# A helical minibinder at a tryptophan on a Streptomyces protein

A tryptophan, its broad indole ring projecting from a helix, was the landmark of this site. Beside it lay a phenylalanine and a glutamate, and nearby strands offered leucines and an arginine. The target was a nuclear transport factor 2 family protein from Streptomyces, possibly a single domain of it, and the binder was a helical protein of 67 residues. Every structure and every verdict on binding here came from computation, not from experiment.

Target sequence: MTTDHEDKTAIADVLTRYSTAIDRRDWSLYRTCFTDDIQADFPTGAWKNLEDLASFMEEWHANLGLTVHHVNNIVITVDGDTATSRCYGNANIQTSREHPERVLNLHGFYDDTLVRTPDGWKISQRTAKVVSAVLEKSSELSLVSRP

Starting binder: MTDQAAIILLILAFLAWKYGGKNAYEQVKDEMTDKERKAAEEMKAASTKEEYYKAFDKLVEATLESQ

Predicted starting complex, target first:
Amino acid sequence: MTTDHEDKTAIADVLTRYSTAIDRRDWSLYRTCFTDDIQADFPTGAWKNLEDLASFMEEWHANLGLTVHHVNNIVITVDGDTATSRCYGNANIQTSREHPERVLNLHGFYDDTLVRTPDGWKISQRTAKVVSAVLEKSSELSLVSRP
Amino acid sequence: MTDQAAIILLILAFLAWKYGGKNAYEQVKDEMTDKERKAAEEMKAASTKEEYYKAFDKLVEATLESQ
Repeated sequence: MTTDHEDKTAIADVLTRYSTAIDRRDWSLYRTCFTDDIQADFPTGAWKNLEDLASFMEEWHANLGLTVHHVNNIVITVDGDTATSRCYGNANIQTSREHPERVLNLHGFYDDTLVRTPDGWKISQRTAKVVSAVLEKSSELSLVSRP
Repeated sequence: MTDQAAIILLILAFLAWKYGGKNAYEQVKDEMTDKERKAAEEMKAASTKEEYYKAFDKLVEATLESQ
């Protein structure tokens, strides 16, 4: 039996693990964040299972340069073996390895439903909304890290 | 066109192209510049990953130029 605080800590870990997994291109770790039947609704499409979602994410990131995803302003409500959360997300995305100066900056939020499983908390439904997207060209200074 | 909505729709066209984003492109292509539209059509016609990613780089460059 877990306390409300313990559950919120575990859920926040799932939400941030999503970002860590993407930025490391660790698609095995990425899959640990979701149920196999995840229902994902993004501006770019809808996915009805984890393999389709993870395959899309892997393909999308295959040619990108460095990415940095942040998850913050996390609000969680736990109700027994289910939970809901809202969090803000942003991402700084070098659009290709050859052109690290081309950066796509995304800001938005996730509305999530999570369920307790034998392997821990997992996201079972996710709606993603993009509030702003800015494509820009950063300096060509050597201080811009390359992949 | 460089307004916020056009940028979001360009991202949607790219992110969903291989997995069902053709409809998003059709909704926005009239708001794109000629260079952007040409690059997007090359993405649509791509038969290899290399062709796809080269066309995407052209789309990004065309979008940067239109800002």

That tryptophan was the target's W60. At the start, the binder's first helix laid F14 and L15 against it, and other greasy side chains against the target's P43, T44, L104 and A133. The binder's fourth helix ran from the target's E59 and N63 across to its R102 and L135. Each new design was built on the best one so far, the working design, and compared with it.

## K49I

Relative to the starting binder, K49I made the predicted interaction weaker. K49, on the binder's fourth helix, had formed a salt bridge with the target's E59. Isoleucine had no charge to offer that carboxylate, a plausible reason why the model could no longer place the binder reliably. The lysine stayed.

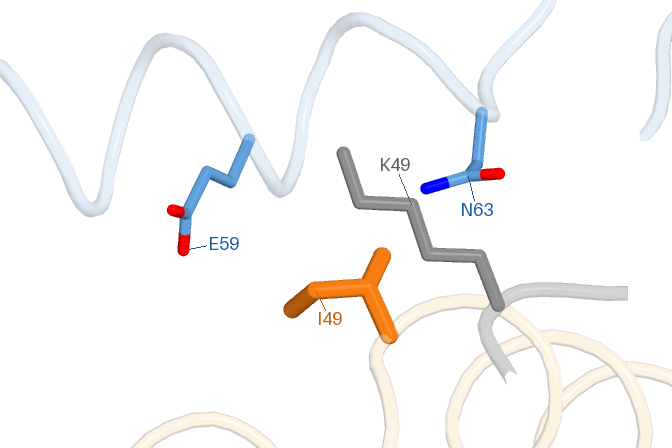
K49I near the target's E59 and N63, with the old side chain in gray, the new one in orange and target residues in blue. These views use one predicted model apiece and draw its polar contacts as dashes; the description keeps to bonds found in a majority of the models.

## L12Y, F14H, V60I and L64P

Together, L12Y, F14H, V60I and L64P appeared detrimental to predicted binding. The binder's L12 had touched the target's P43 and T44, and its F14 the target's W60, while its V60 and L64 had shared the target's R102 and L135. No dependable binding arrangement emerged. Proline disrupts helices, making it a suspect, though any of these discarded replacements could have contributed.

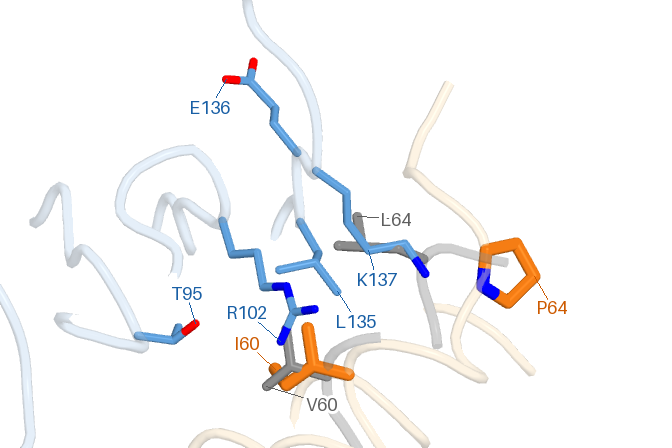
V60I and L64P beside the target's T95, R102, L135, E136 and K137.

## Y53K, F56Y and T63F

The binder bearing Y53K, F56Y and T63F was predicted to engage the target far less tightly than the working design. All sat on the binder's fourth helix, where Y53 had rested on the target's N63, F56 had grazed its T95, and T63 had met its L135. The variant's position was too uncertain to show which change mattered, and none was kept.

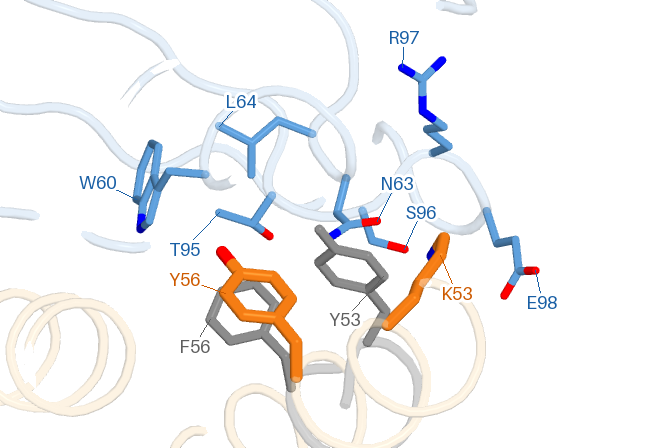
F56Y and Y53K among the target's W60, N63, L64 and T95.

## L12Y, Y53M, D57N and E61A

Judged against the working design, L12Y, Y53M, D57N and E61A conferred greatly diminished binding in the model. The binder's D57 had made a backbone hydrogen bond with the target's R102 while sitting near the like charge of its E98. Asparagine might have eased that repulsion, but the set also removed the acidic E61 near the target's R102, and the binder's Y53 ring from the target's N63. With no trustworthy complex to apportion blame, the set was dropped.

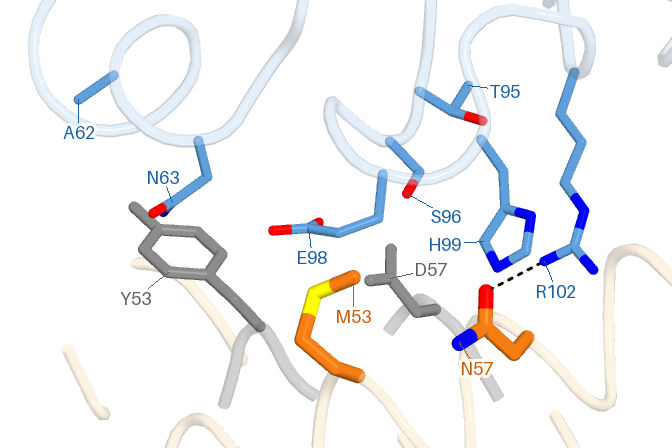
D57N and Y53M near the target's N63, E98, H99 and R102.

## L15M

The L15M variant probably bound more strongly, according to the model, and became the working design. L15, on the binder's first helix, had touched the target's T44, F56 and W60. Methionine instead lay against the target's W60 and L64, and the whole binder shifted. Its L12 left the target's T44 for W60, adding a backbone hydrogen bond, and its I8 reached the target's L135, while its I7 and I11 lost contacts. The flexible, unbranched side chain may have allowed a better seating around the indole.

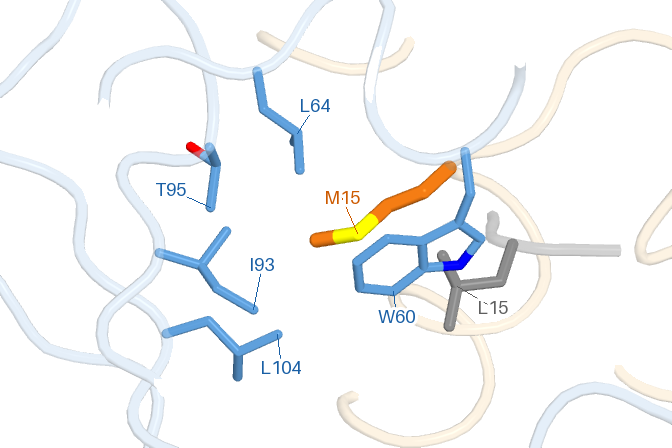
L15M with the target's W60, L64 and L104, the old binder laid onto the new pose.

## A16V, Y19W, F56Y and E61V

Relative to the working design, A16V, Y19W, F56Y and E61V made the modelled interaction weaker and were rejected. In the loop after the binder's first helix, V16 kept alanine's contacts with the target's F56, E59 and W60, but W19 lost tyrosine's hold on the first two. The binder's Y56 gained a hydrogen bond to the backbone of the target's T95. Meanwhile, the target's R102 lost its salt bridge to the binder's E61 and its hydrogen bond to D57. The losses presumably outweighed the gain.

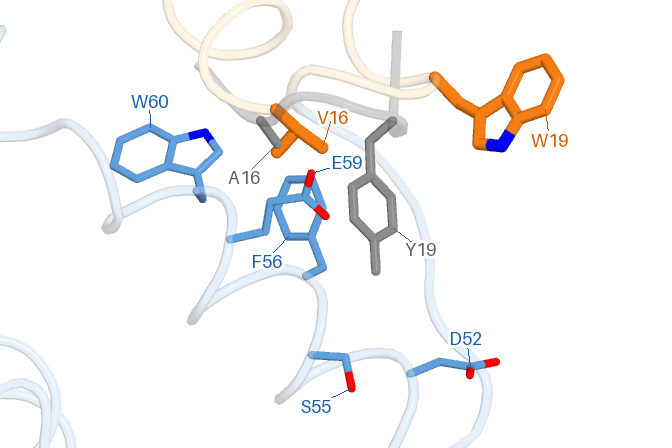
A16V and Y19W beside the target's F56, E59 and W60.

## L12M

L12M appeared beneficial to predicted binding and joined L15M in the working design. Like leucine, this first-helix methionine nestled against the target's W60, L104 and L106 and kept the backbone hydrogen bond with W60. Unchanged partners could not explain the gain, though a more pliable chain may have fitted that hydrophobic patch more closely.

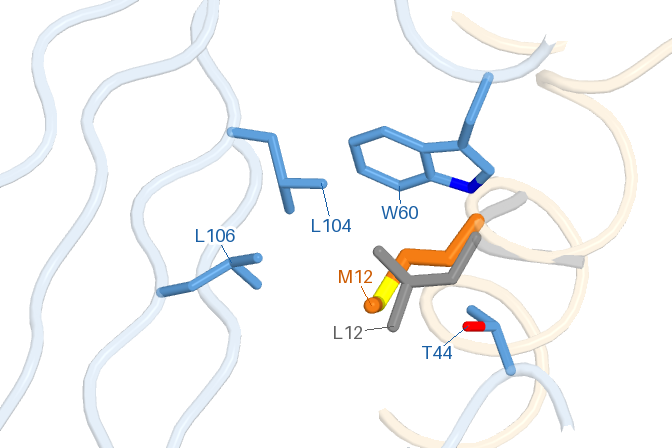
L12M among the target's T44, W60, L104 and L106.

## F56I

The binder bearing F56I was expected to engage the target far less tightly than the working design, so phenylalanine remained. Its ring had leaned on the target's T95, which the shorter isoleucine did not steadily reach. The binder's M15 picked up that threonine, but its V60 lost it, and its D57 lost the target's H99. The ring may have helped seat this stretch of the fourth helix against the target's loop.

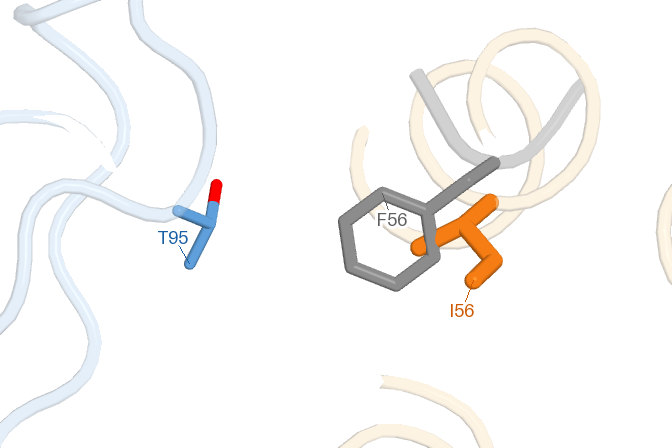
F56I next to the target's T95.

## Y19K, V60I and L64F

Judged against the working design, Y19K, V60I and L64F conferred diminished predicted binding and were set aside. The binder's K19 still touched the target's F56 and E59, and its F64 retained leucine's partners, the target's R102 and L135 through K137. Its I60 lost the target's T95, while its W17 gained the target's E59. Such modest changes left the cause unclear.

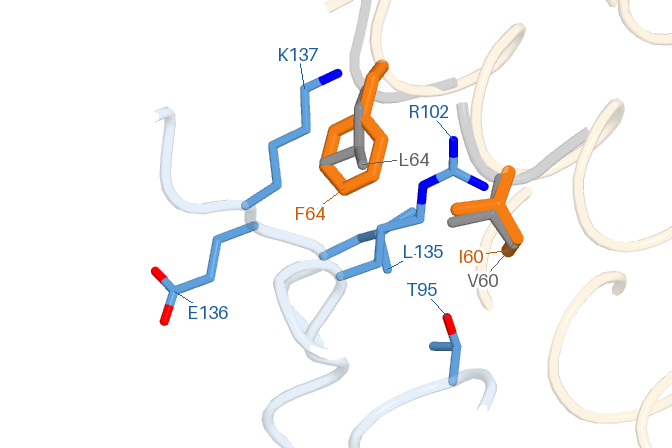
L64F and V60I against the target's T95, R102, L135, E136 and K137.

## A16S, Y19E and K44F

The variant with A16S, Y19E and K44F probably bound much less strongly, by the model's account, and was abandoned. The binder's S16 only brushed the target's F56, its E19 made no lasting contact, and position 44 stayed off the interface. The binder shifted, pulling M12 away from the target's W60 as F14 moved onto it. Polar side chains may have suited this aromatic patch poorly, especially an acid near the target's E59.

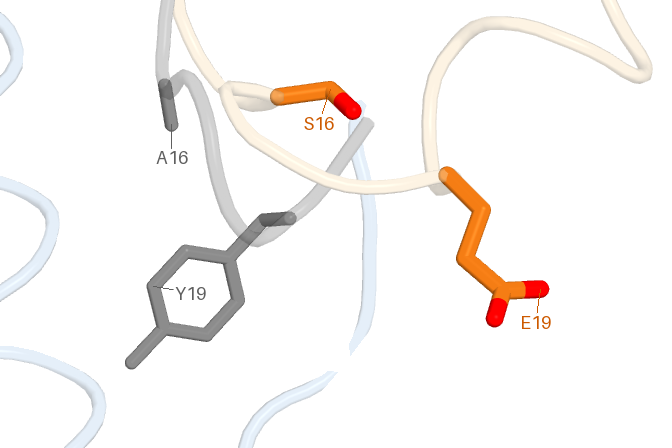
A16S and Y19E, with the old binder laid onto the new pose and no target residue close enough to draw.

## A16M

Relative to the working design, A16M made the computed interaction much weaker, and alanine was retained. The longer side chain still touched the target's F56 and W60 but lost its E59, and the binder's V60 came off the target's T95. Alanine's methyl group had met all of those helix residues at once, suggesting a close approach with little room for methionine.

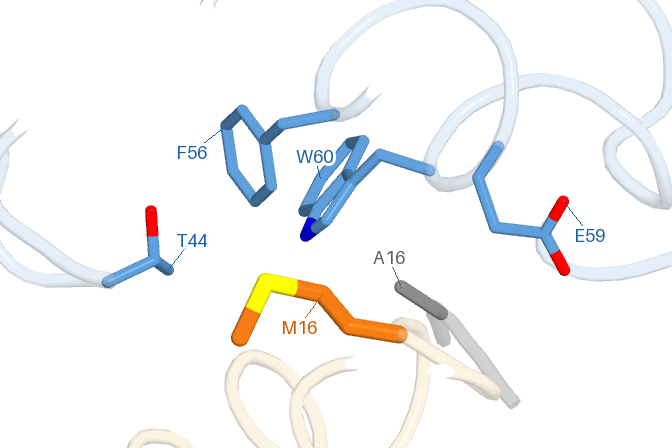
A16M beside the target's T44, F56, E59 and W60.

## T63L

T63L appeared detrimental to modelled binding and was not adopted. Late in the binder's fourth helix, leucine touched the target's L135 just as threonine had. Elsewhere, the binder's M12 lost the target's L104, and its V60 lost the target's T95. The added bulk may have nudged the binder out of its fit.

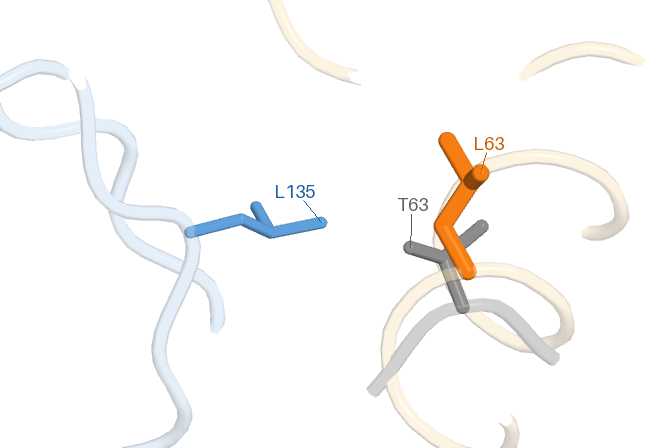
T63L against the target's L135.

## I8F, F56R and V60L

The binder bearing I8F, F56R and V60L was predicted to engage the target far less tightly, leaving the working design unchanged. Its F8 and L60 kept their predecessors' partners, while R56 traded packing on the target's T95 for a hydrogen bond to that residue's backbone. The binder's D57 and E61 gained salt bridges to the target's R102 and K137, respectively. However, D57 lost its backbone bond and its contact with the target's H99, and the binder's M15 left the target's L64. New charge pairs apparently could not offset the disturbed fit.

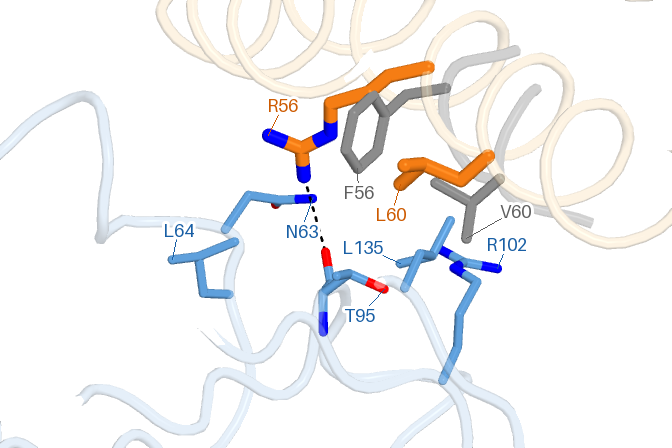
V60L and F56R near the target's L64, T95, R102 and L135.

## D57Q, T63F and L64Q

Judged against the working design, D57Q, T63F and L64Q conferred sharply diminished computed binding and were discarded. The binder's D57 had hydrogen-bonded with the target's S96 and R102, and its T63 and L64 had both covered the target's L135. The model found no convincing placement. A bulky ring and a polar amide may have matched that leucine badly, but the replacements could not be separated.

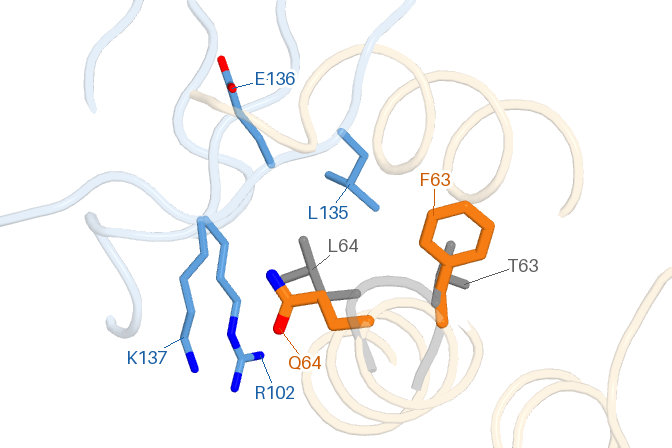
L64Q and T63F near the target's R102, L135, E136 and K137, the variant laid onto the earlier design's pose.

## E61R

The E61R variant probably bound far less strongly, in the model's estimate, so glutamate stayed. E61, on the binder's fourth helix, had formed a salt bridge with the target's R102. The reversal presumably turned attraction into repulsion, and the binder no longer settled reliably anywhere.

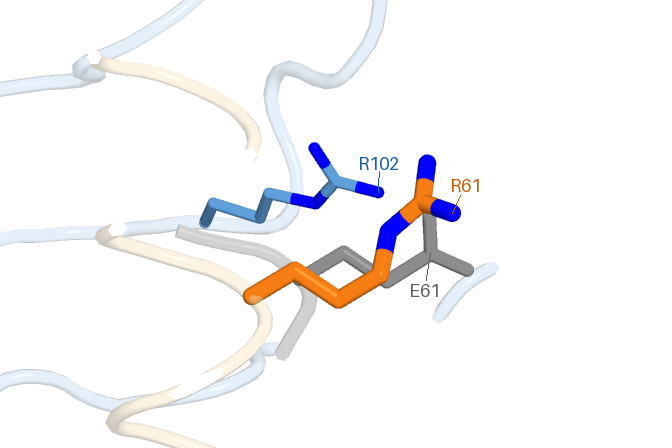
E61R beside the target's R102.

## K49E

Relative to the working design, K49E made the predicted interaction weaker and was rejected. The binder's new glutamate hydrogen-bonded to the target's N63 but gave up the salt bridge to its E59. The binder's W17 gained a backbone hydrogen bond to that E59, while its V60 lost the target's T95. As with isoleucine earlier, losing the positive charge seemed the likely cost.

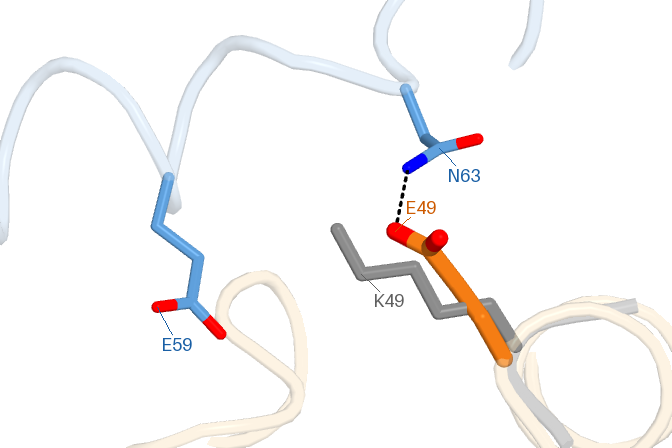
K49E near the target's E59 and N63.

## A13L, V28I and R37K

A13L, V28I and R37K together appeared beneficial to predicted binding and entered the working design. On the binder's first helix, L13 reached the target's T44, which alanine had not, while positions 28 and 37 remained off the interface. The binder's W17 gained packing and a backbone hydrogen bond with the target's E59, although its V60 lost the target's T95. Leucine was the most visible candidate, but it was never tested alone.

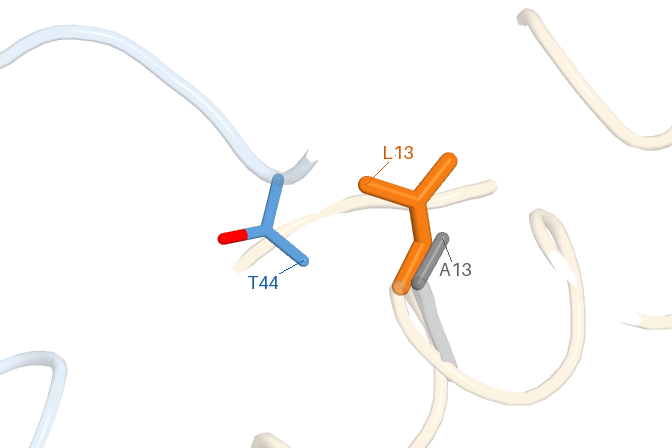
A13L next to the target's T44.

## D3K, N23E, K44F and S47K

The binder bearing D3K, N23E, K44F and S47K was predicted to engage the target more tightly than the working design, and took its place. None of these positions steadily touched the target before or after. The binder's Y19 gained a hydrogen bond to the backbone of the target's T44, while its W17 lost the one to the target's E59. The contacts offered no clear explanation, and an indirect effect on fold or charge remained a guess.

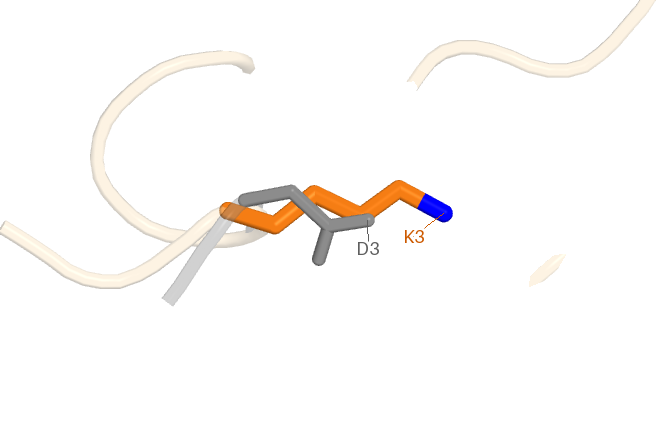
D3K, with no target residue close enough to draw.

## What this target wanted

That last design was the best overall, with a confidently modelled interface and far better predicted binding than the start. It carried D3K, L12M, A13L, L15M, N23E, V28I, R37K, K44F and S47K.

Final binder: MTKQAAIILLIMLFMAWKYGGKEAYEQIKDEMTDKEKKAAEEMFAAKTKEEYYKAFDKLVEATLESQ

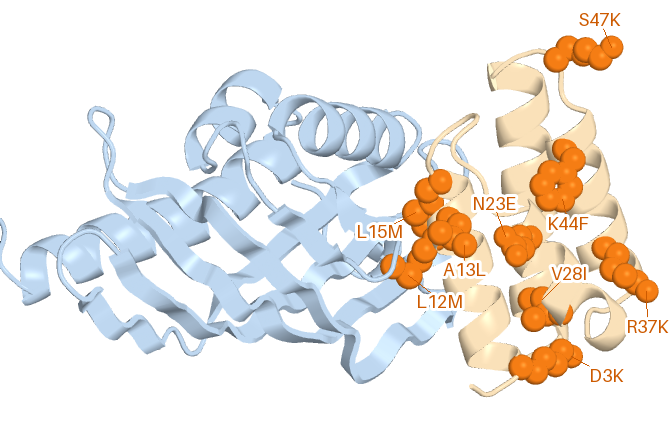
The final complex, with the target in pale blue, the binder in pale orange and side chains that differ from the start as orange spheres.

Around the target's W60, the predictions favored flexible hydrophobic side chains, specifically methionines at binder positions 12 and 15, with a small alanine at 16. The binder's L13 and Y19 extended that patch to the target's T44, W47 and F56, though neither was tested in isolation.

Along the binder's fourth helix, they favored complementary charges: K49 for the target's E59, and E61 for its R102. They also preferred phenylalanine at binder position 56, against the target's T95, and a compact threonine at 63, against its L135. The binder's I8, Y53, D57, V60 and L64 carried the interface too, but were changed only in combinations, so their requirements were less certain.

The predictions argued against removing or reversing those paired charges, lengthening the side chain at binder position 16, enlarging the one at 63, or trading the ring at 56 for a shorter, branched chain.